# Editing a nanobody against a Rhizobium GFA family protein

The surface this nanobody covers on a GFA family protein from Rhizobium rosettiformans is mostly loops, with a few strand residues among them. It mixes aromatic rings and methionines with charged side chains.

Target: MTKLSELQGVRRLRGGCMCGAVAYEITDRFLYAMNCHCSKCRRTTGSAFKPIAGVAVEDFAVTAGSEALFRHGDPEGIHDMHCRTCGSLIYSWIAENGSVKVHVPMGTLSDPPSMKPSMHIFVGSKASWYEILDDLPQFEEFPD

Starting nanobody: EVQLVESGGGLVQAGGSLRLSCVASGITIKDHSMAWYRQPPGNERDWVATIFFSVPSYADSVKGRFTVSRDNAKNTLYLQMNSLEPEDTATYYCWDLEYNIWGQGTLVTVSS

A model of the two together, with the target as the first chain:
């Protein structure tokens, strides 16, 4: 089990799956928070978009129930980790270009984060039945 | 030696303005994602604002009042704080997300 980095004065946030079998903690210092409308994010969540908190690997740890996780995707690249019991998406492992980020679907957080989603990405793949009604910036793919 | 140094804090009356600076040395911050956090007395650090790539974002409590910006020629990140409220009292820290380094902070006190 990887320990979270310990920073004085920075909150830890708890989260987990629907059934309680899997729990995690993250450090309240997200690299970014955004709503992703790409087709993979819509399909893996069954939602109009995935609200993503992106964190460094040292800022995320599964604290209970790691044996109840199952992986979908490339074990050495990008993959999703779900609770095998209830199906909740717990996190995505984003290994690219020699670095790794962890994406946490923000709907699984139990504690309120200080950072909220600040943009919509991959709006070019937005579900036709959903309308974005907020004033956040929208990008067809990713911001420059 | 790599460091971030915040400055520009101080005592200001409610409704006033301050501009905080975060000067980087030993690194170039051009194109880095960078953020401002604040720690109110007796509390934990809270996110204030981030520049992520070219996109600034703000906590709800400061949106419309604070502006984050960067001057690459001076290797400096700024936080312009307007319409200050007593609840904005905190030590303000800058964070370079790419190098994962923090400054030592600058104290802002807003009196009523």

Numbering runs sequentially along each chain rather than following an antibody scheme. All structures are computed, and each effect comes from comparing modelled interfaces, not from measurement. Every design is built on and compared with the parent sequence, the best so far.

## F53S and W95L

The binder's Phe53, in CDR2, rests against target Phe142 and Asp144, while its CDR3 Trp95 lies on target Arg29. Can smaller residues replace both?

The pair is predicted to diminish binding sharply, and no reliable placement emerges. Lost aromatic surface at either site may be responsible.

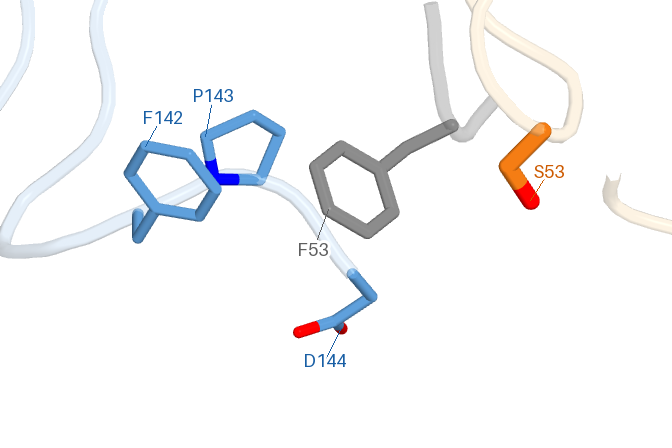
F53S beside target Phe142, Pro143 and Asp144, with the old side chain gray, the new one orange and target residues blue. The close-ups each come from a single predicted structure, whose polar contacts are dashed; a bond that most other predictions lack is treated as absent in the text.

## V55E and N100T

Binder Val55, in CDR2, contacts target Met119 and Phe139; Asn100, in CDR3, hydrogen-bonds to target Arg29. What do glutamate and threonine bring?

They are expected to reduce affinity greatly, leaving the pose uncertain. A charge among nonpolar neighbors could be costly, and threonine may not reach the arginine.

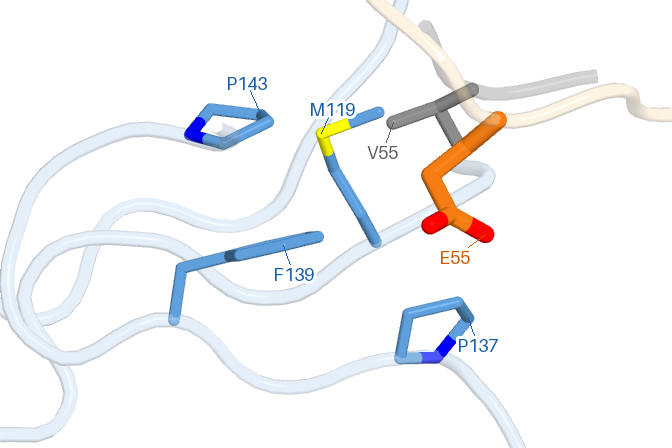
V55E near target Met119, Phe139 and Pro143.

## T50I and S57Q

In CDR2, Thr50 only grazes target Met115, and Ser57 brushes target Ser118. Do larger side chains help?

This design is predicted to be strongly deleterious. It has no dependable pose, though crowding is a possible cause.

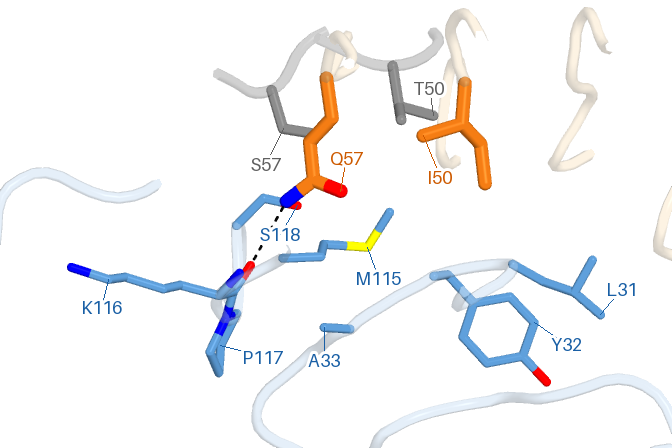
T50I and S57Q near target Met115 and Ser118.

## V55I and L97F

Binder Val55 meets target Met119 and Phe139, and CDR3 Leu97 meets target Leu31. What if both grow but stay hydrophobic?

Binding is predicted to diminish steeply, with no settled arrangement. Shape may matter here as much as hydrophobicity.

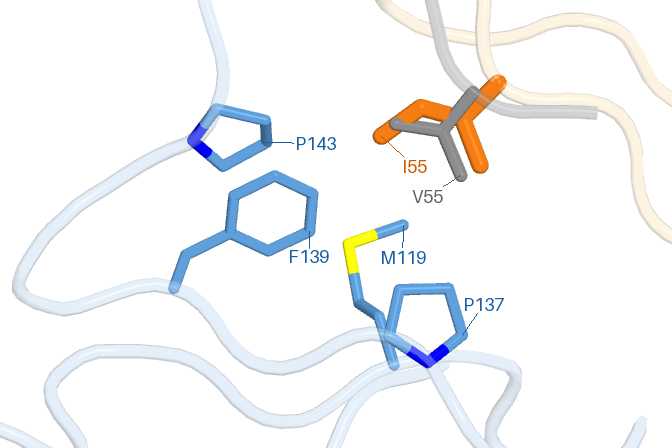
V55I near target Met119 and Phe139.

## F52D and F53L

CDR2 Phe52 nestles among target Tyr32, Met34, Met119 and Phe142, while Phe53 touches Phe142 and Asp144. Can aspartate and leucine stand in?

A large reduction in affinity is expected, and the docking becomes unclear. Aspartate seems poorly suited to that nonpolar cluster, although neither edit is isolated.

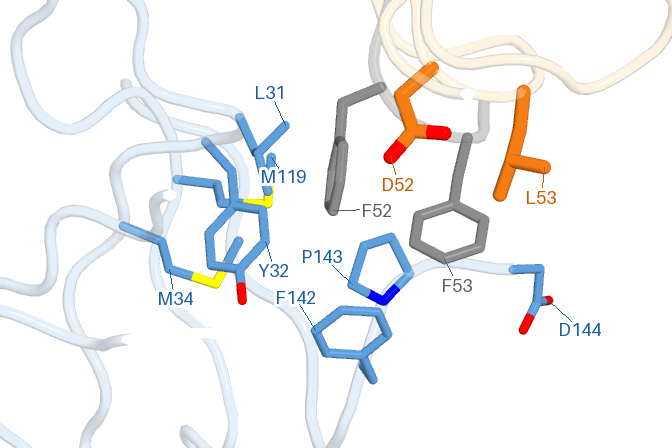
F52D and F53L among target Tyr32, Met34, Met119 and Phe142.

## F53L and L97V

Binder Phe53 leans on target Phe142 and Asp144, and Leu97 on target Leu31. What follows from shrinking both to smaller hydrophobic residues?

The change is predicted to be neutral, so the parent sequence stays. Leu53 now touches target Pro143, and Val97 still reaches Leu31. Some framework contacts disappear, including the salt bridge from binder Asp46 to target Arg11. The ring at position 53 appears dispensable.

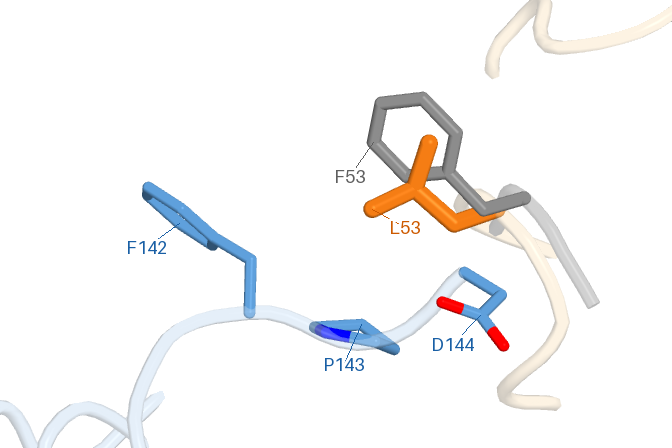
F53L beside target Phe142, Pro143 and Asp144.

## F53D and S54L

Binder Phe53 contacts target Phe142 and Asp144, and neighboring Ser54 skims Asp144. How do an acid and a leucine fare?

Together they are predicted to be highly deleterious, without a trustworthy pose. Asp53 might repel Asp144, the target's last residue, or leucine might crowd it.

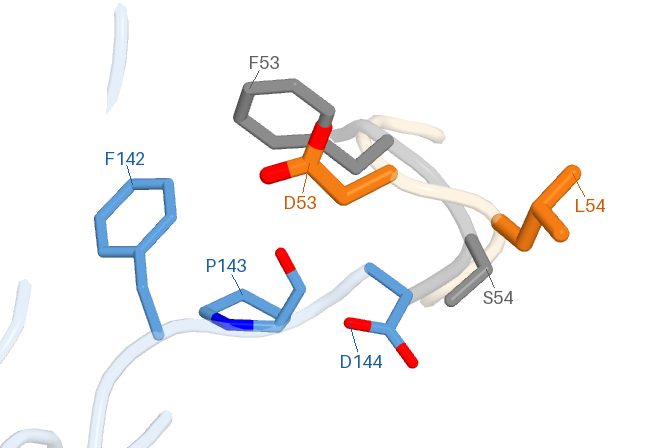
F53D and S54L near target Phe142 and Asp144.

## F52M and S54A

Binder Phe52 sits against target Tyr32, Met34, Met119 and Phe142; Ser54 lightly touches Asp144. Will methionine and alanine serve?

Affinity is expected to be much reduced, and the binder finds no clear position. Flexible methionine may be a poor substitute for a flat ring, or the serine hydroxyl may matter.

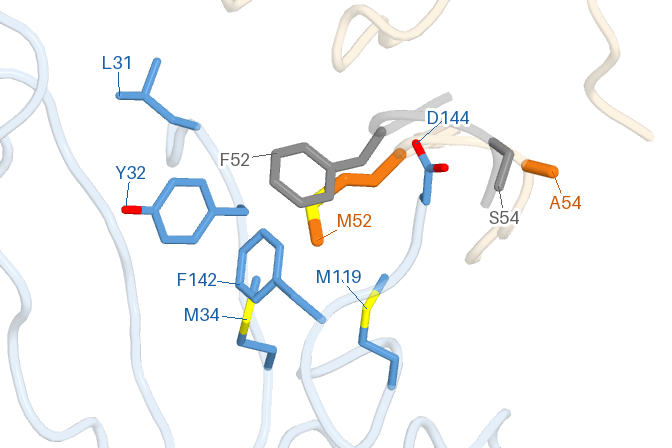
F52M and S54A near target Tyr32, Met119, Phe142 and Asp144.

## F53W and N100S

Binder Phe53 adjoins target Phe142 and Asp144, and Asn100 hydrogen-bonds to target Arg29. What about a larger ring and a shorter polar group?

The combination is predicted to diminish binding heavily, leaving the complex unresolved. Tryptophan could be too bulky, or serine too short.

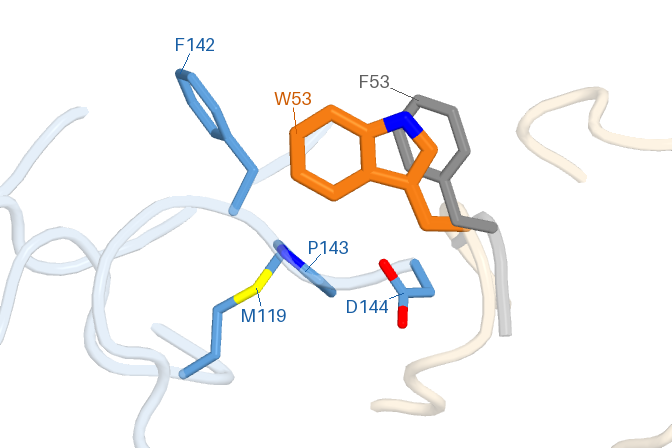
F53W beside target Phe142, Pro143 and Asp144.

## F52E and V55M

Binder Phe52 and Val55 share target Met119, with Phe52 also meeting Tyr32, Met34 and Phe142, and Val55 meeting Phe139. Does this patch accept glutamate and methionine?

The predicted effect is severely deleterious, with no convincing pose. Burying a carboxylate is a plausible cost, as is lengthening residue 55.

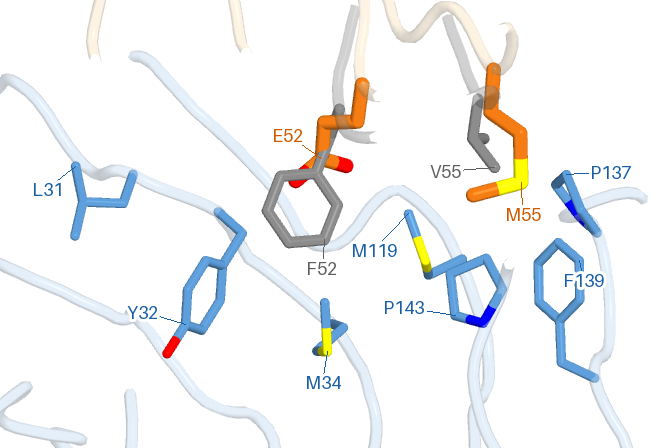
F52E and V55M near target Tyr32, Met119 and Phe139.

## D31K and N100D

CDR1 Asp31 has no steady target contact, while binder Asn100 hydrogen-bonds to target Arg29. What happens when the first turns positive and the second negative?

The edits are expected to reduce affinity substantially, and placement is unreliable. The contacts do not explain this, since aspartate should suit an arginine partner.

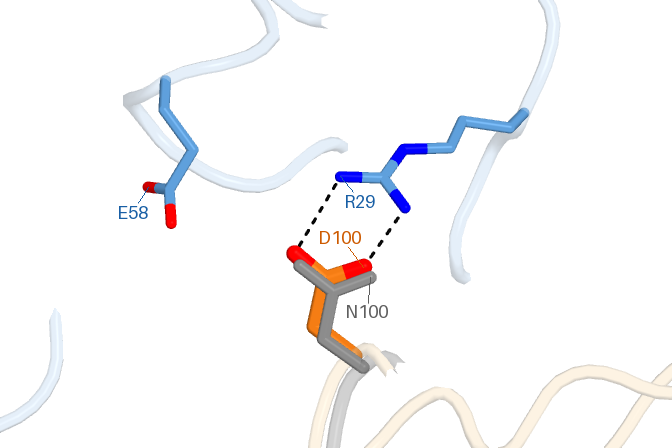
N100D near target Arg29 and Glu58.

## F53L and S54I

Binder Phe53 lies along target Phe142 and Asp144, with Ser54 just reaching Asp144. Do two branched hydrophobic residues fit?

This pair is predicted to diminish binding, and its pose is doubtful. Because F53L was tolerated alongside L97V, suspicion falls on isoleucine beside the target's acid.

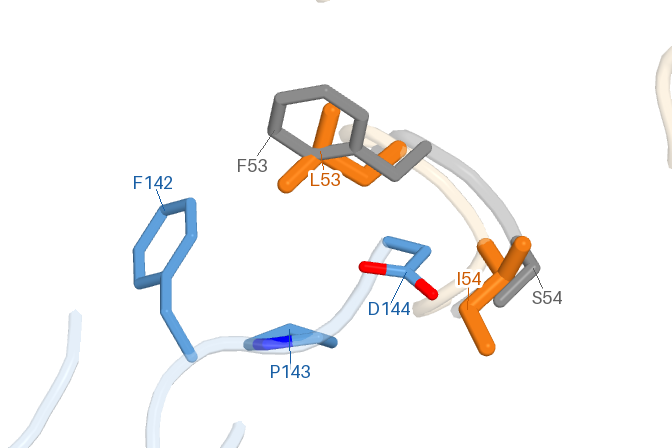
F53L and S54I near target Phe142 and Asp144.

## F52P and L97F

Binder Phe52 engages target Tyr32, Met34, Met119 and Phe142, and Leu97 engages target Leu31. How do proline and phenylalanine compare?

They are predicted to be very deleterious, with no firm docking. Proline removes the aromatic ring and may distort CDR2, but L97F could also contribute.

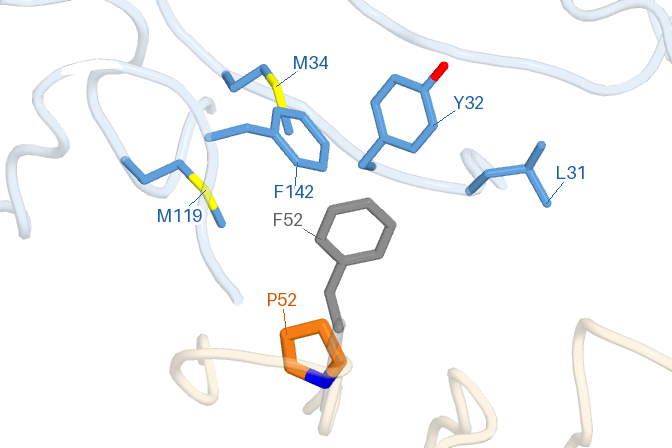
F52P among target Tyr32, Met34, Met119 and Phe142.

## F53L and N100D

Binder Phe53 touches target Phe142 and Asp144, and Asn100 hydrogen-bonds to target Arg29. What do these familiar edits do together?

They are predicted to boost binding, and this design becomes the parent sequence. Leu53 rests on Phe142 and Pro143. Asp100 forms a salt bridge with Arg29, which may outweigh its closeness to the like charge of target Glu58. N100D fared badly with D31K, so its value seems to depend on the accompanying edit.

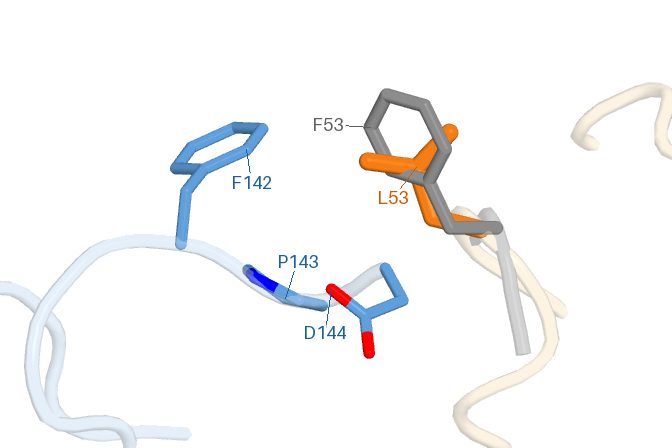
F53L beside target Phe142, Pro143 and Asp144.

## D31G and L53K

Binder Asp31 makes no lasting contact, while Leu53 lies on target Phe142 and Pro143. What comes of glycine and lysine?

This design is expected to enhance affinity and becomes the parent sequence. Lys53 keeps leucine's partners and adds Asp144, while binder Arg45 loses touch with target Val10. Lysine's hydrocarbon stem and positive tip plausibly suit a ring beside an acid. Gly31 has no steady contact but could act through loop shape, so the credit cannot be divided.

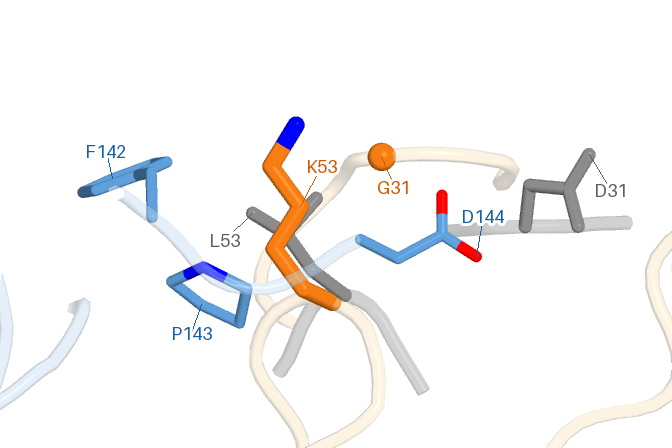
D31G and L53K, with target Phe142, Pro143 and Asp144.

## D100Q and I101T

Binder Asp100 now pairs with target Arg29 and hydrogen-bonds to the backbone of Leu4; CDR3 Ile101 rests on target Met1. Can neutral polar residues take over?

Binding is predicted to diminish markedly, so the parent sequence stands. Gln100 only brushes target Arg29, Ala56, Glu58 and Asp59, and Thr101 has no steady partner. Binder Arg45 gains a backbone hydrogen bond with target Gly9, but Ser33, Lys53 and Ser57 lose contacts. Losing the salt bridge and the methionine contact probably loosens the wider interface.

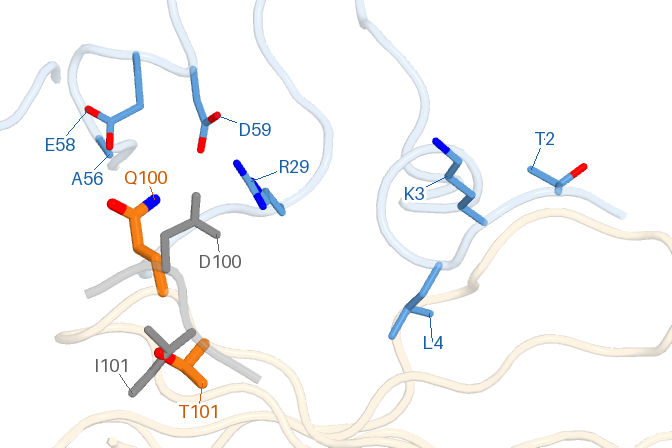
D100Q and I101T near target Leu4, Arg29 and Glu58.

## What this target wants

The best design carries D31G, F53K and N100D. It is predicted to bind far better than the start, with moderate confidence in its modelled interface.

Final nanobody: EVQLVESGGGLVQAGGSLRLSCVASGITIKGHSMAWYRQPPGNERDWVATIFKSVPSYADSVKGRFTVSRDNAKNTLYLQMNSLEPEDTATYYCWDLEYDIWGQGTLVTVSS

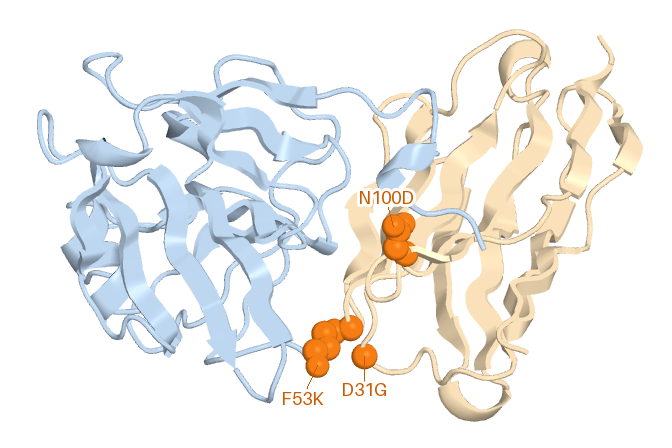
The final complex, with the target pale blue, the binder pale orange and side chains differing from the start as orange spheres.

In CDR2, the predictions favor aromatic Phe52 against target Tyr32, Met119 and Phe142, compact Val55 against Met119 and Phe139, and long, positive Lys53 along Phe142, Pro143 and Asp144. In CDR3, they favor acidic Asp100 facing target Arg29, with Trp95 on the same arginine, a modest hydrophobic residue at 97 on Leu31, and Ile101 on Met1. Binder Trp47 against target Met115, and salt bridges from binder Asp60 and Glu98 to target Lys116 and Lys101, also support the modelled interface, though none was varied.

The predictions argue against replacing Phe52, putting acids at 52, 53 or 55, enlarging residues 50, 54, 55, 57 or 97, and placing lysine at 31. Because all edits came in pairs, these preferences are inferences rather than isolated effects.